# Designing a Minibinder for a DUF1844 Protein

The surface our binder covers has a helical middle with loops on either side. The helices present methionine, alanine and leucine among polar neighbours, while the loops are the N-terminal tail and a proline-containing stretch following one of the helices. This surface belongs to a DUF1844 domain-containing protein from Bdellovibrionales, and the sequence used may be just one domain of it.

Target sequence: MDNQSLPANLSTLIMSLASSATVSMGISPHPETEKTEVNKKMAEFNIDLLLTIKEKTTNNLTQEESKLLDTVISQLQTQFIQI

Starting binder, 85 residues: MSELKAFIRYNKYQANAYSGLFRLSEPEEEAERKREEAEEEVAEILERYEEEEDDEETEEEYIEEVQEIYQRLFDELIKLLIEQN

Structure prediction before any mutation:
Amino acid sequence: MDNQSLPANLSTLIMSLASSATVSMGISPHPETEKTEVNKKMAEFNIDLLLTIKEKTTNNLTQEESKLLDTVISQLQTQFIQI
Amino acid sequence: MSELKAFIRYNKYQANAYSGLFRLSEPEEEAERKREEAEEEVAEILERYEEEEDDEETEEEYIEEVQEIYQRLFDELIKLLIEQN
């Protein structure tokens, strides 16, 4: 049995990248070590992946997908300049 | 560690990671309350599992119960994030 409760859809991918960025920013503890550490390059990498998804999906998202993507990018970029 | 406990640990870490996205938004307290309510439901399921002595099919049923709770939580958190921002 796999350890996933999440469906394989775009919202799950977006939230996975966003969550990885929050861990890299030291906002959330790392799931394996339970430590909070800042890795600025890794945070930037995950934000850049989200920006790439936005560029490649122009006019090809549902309203919900588009709003989720824009929301997480905005929040992560705001947080990123504070670390 | 049992399969159920590993499943709970993994989903708890996913829920904690989702919560980090709310630190800059007004619904942080509501998101944390939803996460805590789910954890209470899961704790009750785990307590029942540990008290049960002999039912070889029950672990999978408990995993399904926990899965439904976390699926609901993740869906609610995504909706909250979108609607409050």

Every structure and every statement about binding here is computed, not measured.

The binder meets the target mainly through its first and third helices. Each mutant carries one or more swaps in the binder and is compared with the working design, the best one up to that point.

## The tail and the loop

The first mutant combines Tyr13Phe in helix 1 with Gln67Asn and Tyr70Arg in helix 3, and it is a far better predicted binder. Phe13 rests against the target's Pro31 and Glu34 as the tyrosine did, but has no hydroxyl to hydrogen-bond to Glu34, which now forms a salt bridge with binder Arg9. The shorter Asn67 only grazes target Ser5. Where Tyr70 hardly reached that serine, Arg70 hydrogen-bonds to the backbone of target Asp2 and lies against Leu6.

Other contacts with the tail shift too: binder Tyr10 moves from target Asn3 and Gln4 toward Asp2, and binder Gln14 gains a hydrogen bond to Asn3 as Phe7 leaves it. No single swap can take the credit, and all three enter the working design.

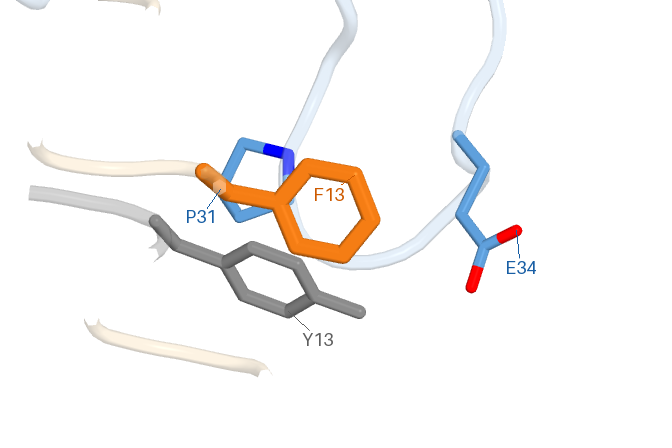
Tyr13Phe beside target Pro31 and Glu34, with the old side chain gray, the new one orange and target residues blue, as in all the close-ups. Dashes in these pictures mark polar contacts in a single prediction; some don't hold up in repeat predictions, and the text doesn't count them.

## Against the target's helices

With Gly20Ala, predicted affinity falls sharply. Gly20, near the end of helix 1, makes a backbone hydrogen bond to target Gln79, whereas the mutant has no reliable placement on the target. Alanine could in principle make the same bond, so the likely trouble is a lack of room for its methyl group, or a backbone shape that favors glycine.

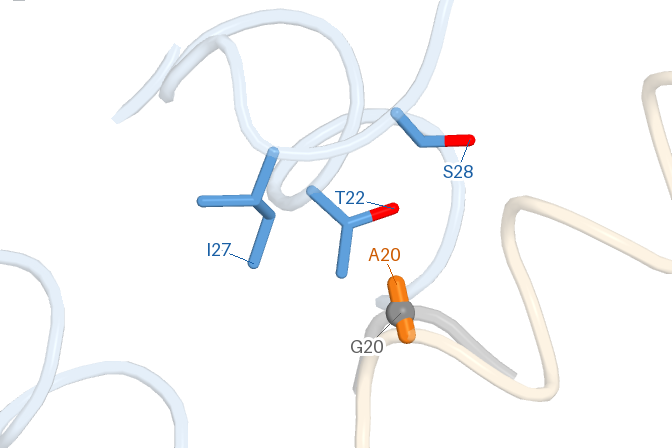
Gly20Ala with target Thr22, Ile27 and Ser28.

Tyr18Pro is predicted to be very damaging. The tyrosine lies across target Met15 and Ser19, and with proline the model finds no convincing complex. Proline removes the aromatic surface and lacks the backbone NH that a helix needs, so lost packing and a distorted helix 1 are both plausible causes.

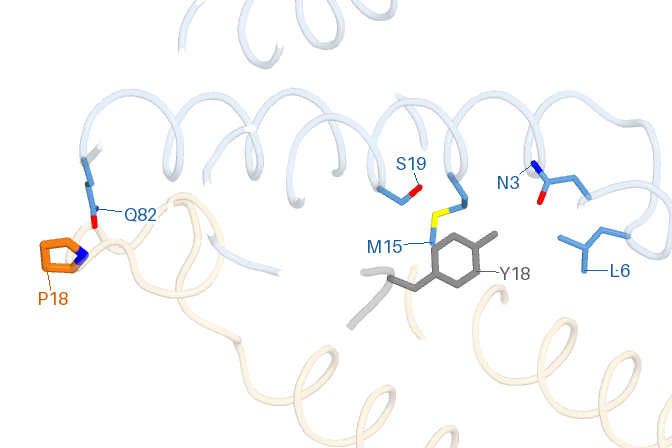
Tyr18Pro, laid onto the earlier design's pose, with target Asn3, Leu6, Met15, Ser19 and Gln82.

Near the end of helix 3, Ile82Ala gives a much poorer predicted binder. Isoleucine nestles against the target's Glu64, Lys67 and Leu68; the alanine mutant cannot be placed with confidence. Glutamate and lysine have nonpolar stems beneath their charged tips, and a methyl group is probably too small to cover those stems and the leucine.

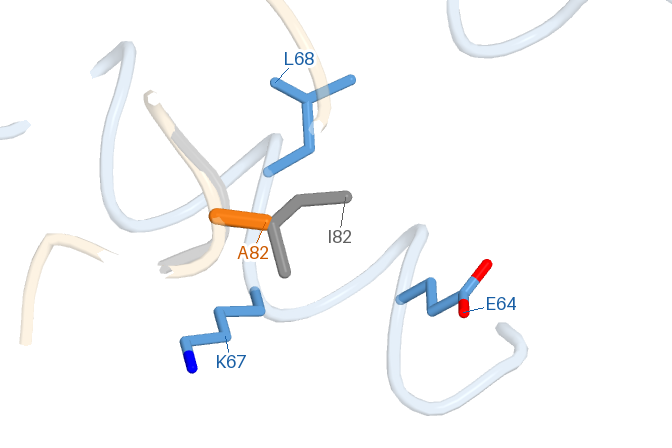
Ile82Ala with target Glu64, Lys67 and Leu68.

Phe22Tyr makes the design far less likely to bind, by the model. The binder's Phe22 only brushes target Gln75 and Gln79, and tyrosine makes no lasting contact. Its neighbours suffer as well: binder Leu21 and Arg23 lose their backbone hydrogen bonds to Gln75, and Leu21 stops packing against it. Small gains at binder Asn67 and Ile82 do not compensate. The added hydroxyl may disturb how the end of helix 1 sits, which suggests that a residue can matter through its neighbours.

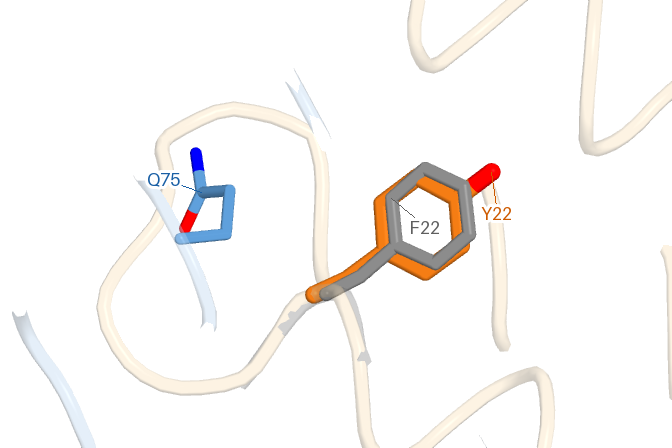
Phe22Tyr with target Gln75.

The next mutant carries Leu21Phe, Phe22Val and Phe74His, and its predicted affinity drops steeply. In the working design, Leu21 sits among target Met15, Ala18, Thr22, Gln75 and Leu76, its backbone bonded to Gln75 and Gln79. Binder Phe22 skims those glutamines, while Phe74 covers target Leu6, Thr12 and Met15. The mutant has no dependable binding arrangement. Crowding at position 21, a hollow at 22 or added polarity at 74 could each contribute, and we cannot separate them.

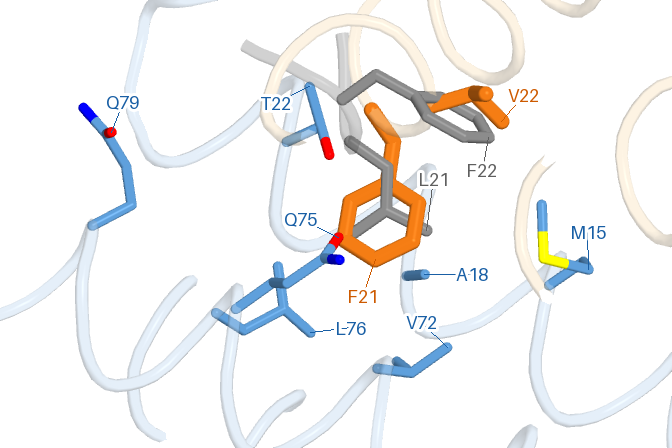
Leu21Phe and Phe22Val with target Met15, Ala18, Thr22, Val72, Gln75, Leu76 and Gln79.

Leu81Gln yields a far poorer predicted binder. From helix 3, the leucine touches target Met15, Leu68 and Thr71, but the glutamine version settles into no trustworthy complex. Burying an amide costs its hydrogen bonds to water, and this largely nonpolar patch probably offers little in exchange.

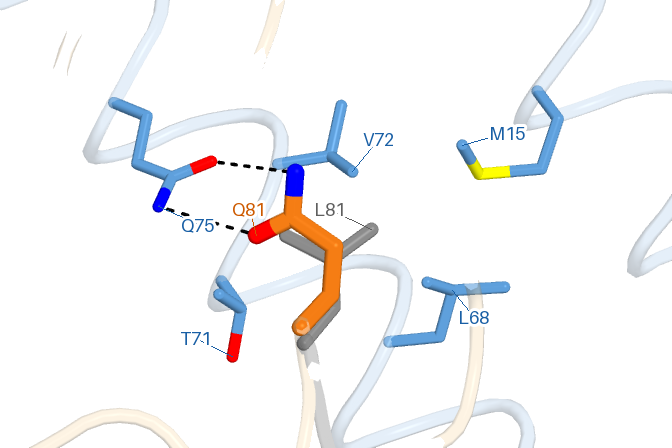
Leu81Gln with target Met15, Leu68, Thr71, Val72 and Gln75.

## The edges of the site

Arg70Gly is predicted to do severe damage. The arginine's hydrogen bond to the target Asp2 backbone and its packing against Leu6 both need a side chain, and without one the binder's position becomes uncertain. Glycine also favors helices poorly, so it may loosen helix 3.

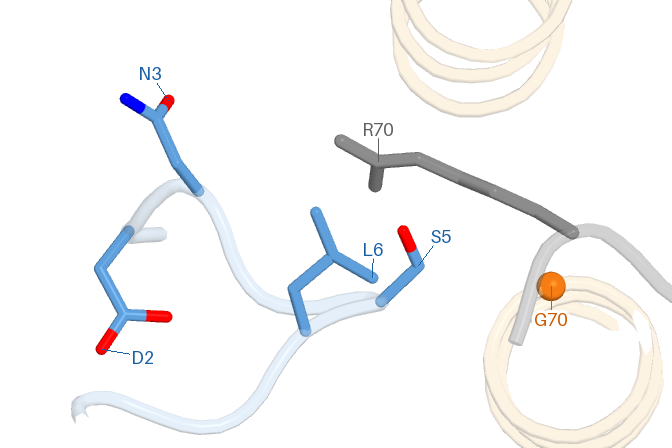
Arg70Gly with target Asp2, Asn3, Ser5 and Leu6.

In helix 1, Arg9Met leaves the design much less likely to bind, by the model. Arg9 forms the salt bridge with target Glu34, and the mutant shows no clear mode of binding. Methionine is also long and flexible but carries no charge, which points to the charge as the useful feature.

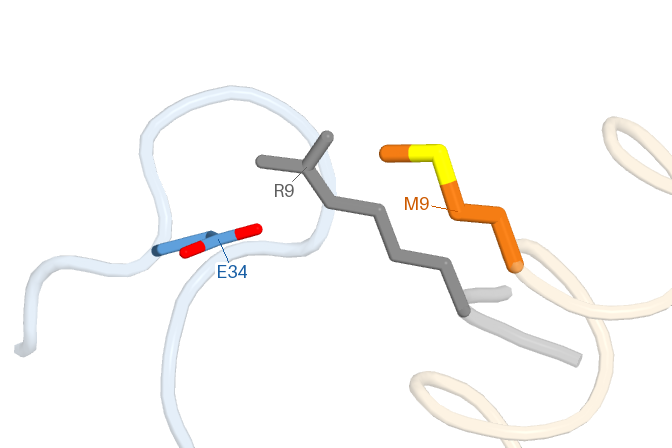
Arg9Met with target Glu34.

Predicted affinity falls a long way with Arg70Asn. The arginine's contacts with target Asp2 and Leu6 again give way to an uncertain complex. Asparagine can donate a hydrogen bond, but it is probably too short to reach the tail, and it offers little nonpolar surface.

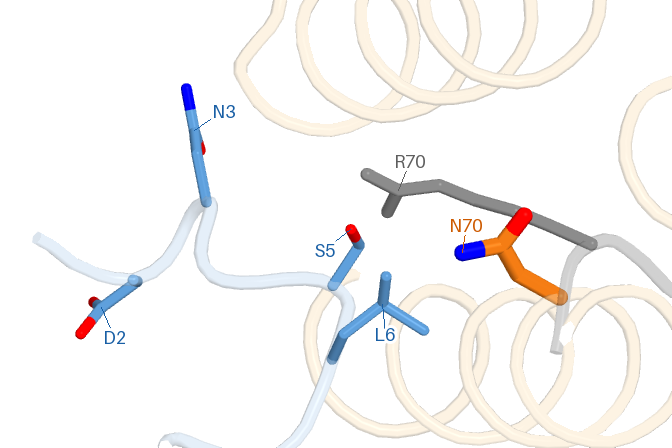
Arg70Asn with target Asp2, Asn3, Ser5 and Leu6.

## Around target Met15 and Leu6

Leu21Asn is a much poorer predicted binder. Leucine fills the space bordered by target Met15, Ala18 and Leu76, whereas with asparagine the model cannot seat the binder reliably. The two side chains branch at the same atom, so the likely problem is a smaller, polar group in a greasy pocket.

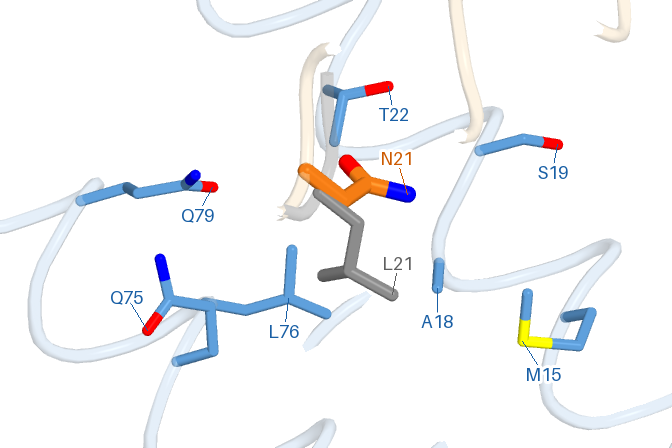
Leu21Asn, laid onto the earlier design's pose, with target Met15, Ala18, Ser19, Thr22, Gln75, Leu76 and Gln79.

Phe74Leu is predicted to be advantageous. The phenylalanine in helix 3 touches target Leu6, Thr12 and Met15, while leucine in this mutant keeps only Met15. Binder Asn67 now packs against target Ser5, and binder Gln14 loses its hydrogen bond to Asn3. These contacts do not readily explain the gain, though a smaller nonpolar side chain may let the surfaces settle together more easily. Leu74 joins the working design.

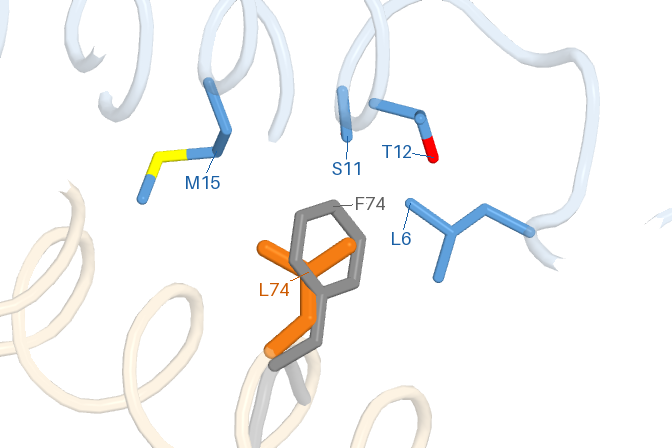
Phe74Leu with target Leu6, Ser11, Thr12 and Met15.

Arg70Ile is far less likely to bind, by the model. In the current working design, the arginine's steady contact is its packing against target Leu6. Isoleucine might seem suited to that role, yet it gives no credible complex. Taken with glycine, asparagine and the original tyrosine, this suggests that the position favors a long, flexible, positively charged side chain.

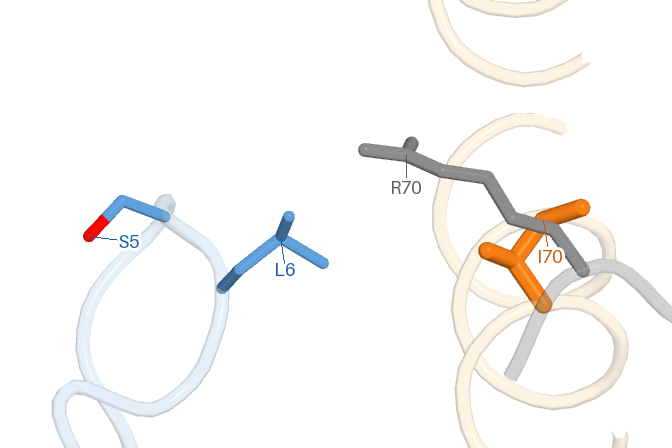
Arg70Ile with target Ser5 and Leu6.

After Leu21Val, predicted affinity is greatly reduced. Leucine reaches target Met15, Ala18, Gln75 and Leu76, and the valine mutant has no well-defined position. Valine is nonpolar but shorter, and it branches next to the backbone. Since asparagine fares badly too, the pocket appears to need both leucine's shape and its hydrophobicity.

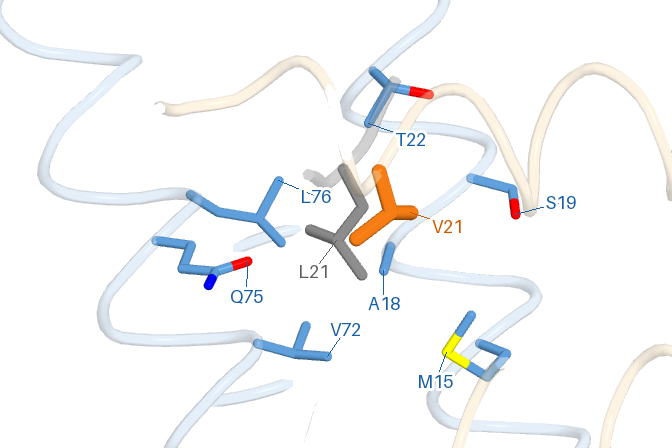
Leu21Val with target Met15, Ala18, Ser19, Thr22, Val72, Gln75 and Leu76.

## Across both binder helices

Together, Arg9His, Leu81Tyr and Gln84Lys make a far poorer predicted binder. Beforehand, Arg9 pairs with target Glu34, Leu81 contacts target Met15, Leu68 and Thr71, and Gln84 has no regular partner. Afterwards, no arrangement is predicted with confidence. Histidine is shorter than arginine and mostly neutral, and tyrosine is bulkier and more polar than leucine, but the blame cannot be assigned to any one swap.

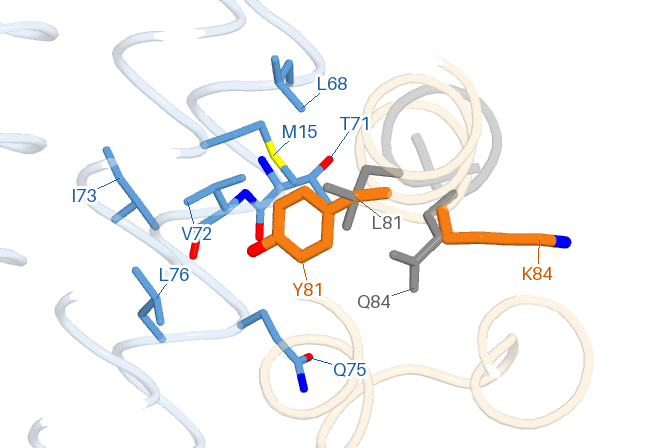
Leu81Tyr and Gln84Lys, laid onto the earlier design's pose, with target Met15, Leu68, Thr71, Val72, Ile73, Gln75 and Leu76.

Predicted affinity rises with Gln71Arg. The glutamine in helix 3 hydrogen-bonds to the backbone of target Ser5. Arginine keeps that bond and also lies against target Pro7, so the benefit plausibly comes from a longer side chain that adds packing while preserving the polar contact. The working design takes on Arg71.

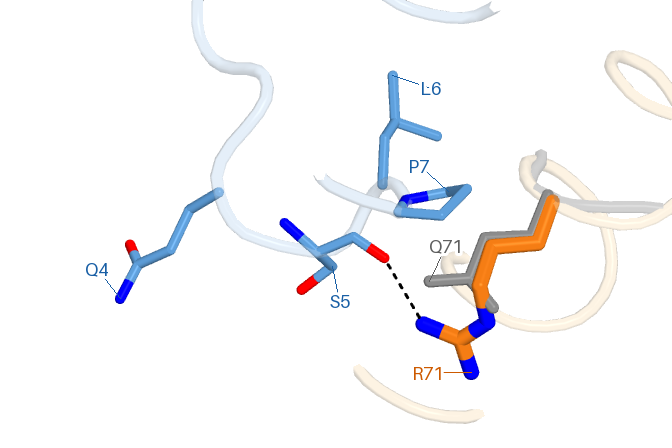
Gln71Arg with target Gln4, Ser5, Leu6 and Pro7.

A mutant with Gln14Ala, Ala17Thr and Leu24Phe is much less likely to bind, by the model. Ala14 cannot make the hydrogen bond to target Asn3 that Gln14 has regained in the working design. Thr17 keeps alanine's packing on target Ser19 and backbone bond to Thr22, and adds contacts with Val23 and Ser28. In the binder's loop, Phe24 only skirts target Gln82, as leucine did, while Arg23 gains a backbone bond to target Gln79. The lost bond or crowding by threonine might be responsible, but neither is tested alone.

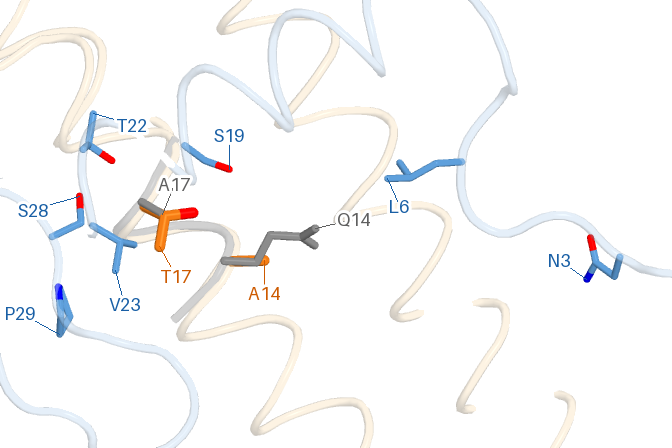
Ala17Thr and Gln14Ala with target Asn3, Leu6, Ser19, Thr22, Val23, Ser28 and Pro29.

Ile78Val, in helix 3, is predicted to be highly damaging. Both side chains touch target Met15 and Leu68, so the contacts leave the result unexplained. Valine has one carbon fewer and may simply fill the space less snugly.

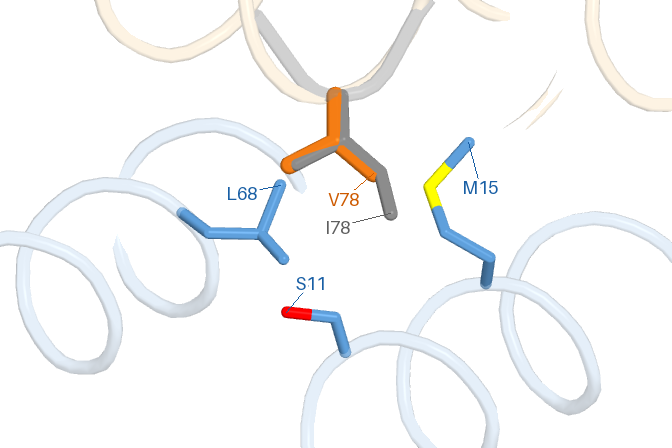
Ile78Val with target Ser11, Met15 and Leu68.

Tyr10Arg, in helix 1, lowers predicted affinity greatly. The tyrosine packs against target Asp2, and arginine forms a salt bridge with it instead. Binder Arg70 also gains a hydrogen bond to the target Gln4 backbone, and Leu74 touches target Thr12. These gains do not account for the outcome. An exposed salt bridge competes with water and may be worth less than the ring's packing.

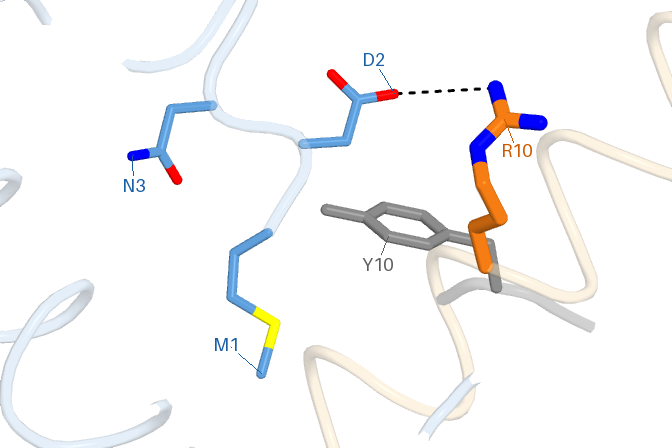
Tyr10Arg with target Met1, Asp2 and Asn3.

## The whole interface

The best design overall carries Tyr13Phe, Gln67Asn, Tyr70Arg, Gln71Arg and Phe74Leu. It is a far better predicted binder than the start, and its interface is modelled with confidence.

Final binder: MSELKAFIRYNKFQANAYSGLFRLSEPEEEAERKREEAEEEVAEILERYEEEEDDEETEEEYIEEVNEIRRRLLDELIKLLIEQN

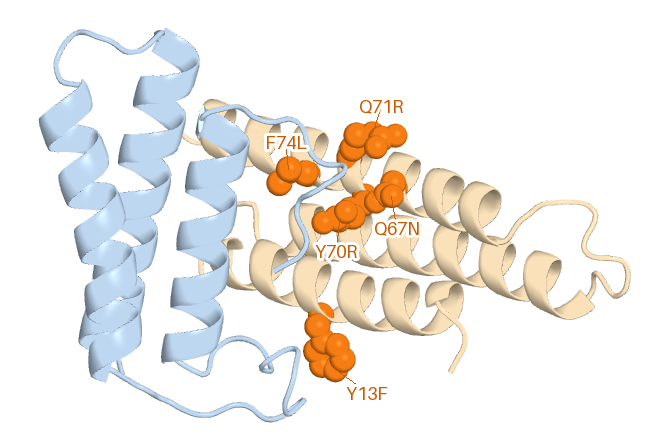
The final complex, with the target pale blue, the binder pale orange and side chains that differ from the start as orange spheres.

The predictions favor a closely fitted nonpolar centre around target Met15 and Leu68. The binder supplies it with Tyr18 and Leu21 from helix 1, and Leu74, Ile78, Leu81 and Ile82 from helix 3. Size matters at each position: leucine is preferred to phenylalanine at 74, but smaller side chains are disfavored at 21, 78 and 82. Binder Gly20 and Phe22 are best retained, probably because they help the end of helix 1 hold its backbone bonds to target Gln75 and Gln79.

At the edges, the predictions favor arginine at binder position 9 for target Glu34, and at 70 and 71 for the backbone and nonpolar side chains of the tail. Aromatic rings sit at binder position 10, against target Asp2, and at 13, against the loop prolines, although Phe13 and Asn67 are never tested individually.

The changes to avoid, by these predictions, are polar groups at binder positions 21 and 81, proline within helix 1, extra bulk at 20, and removal of the arginines at 9 and 70. New contacts alone are a poor guide, since even an added salt bridge can accompany weaker predicted binding.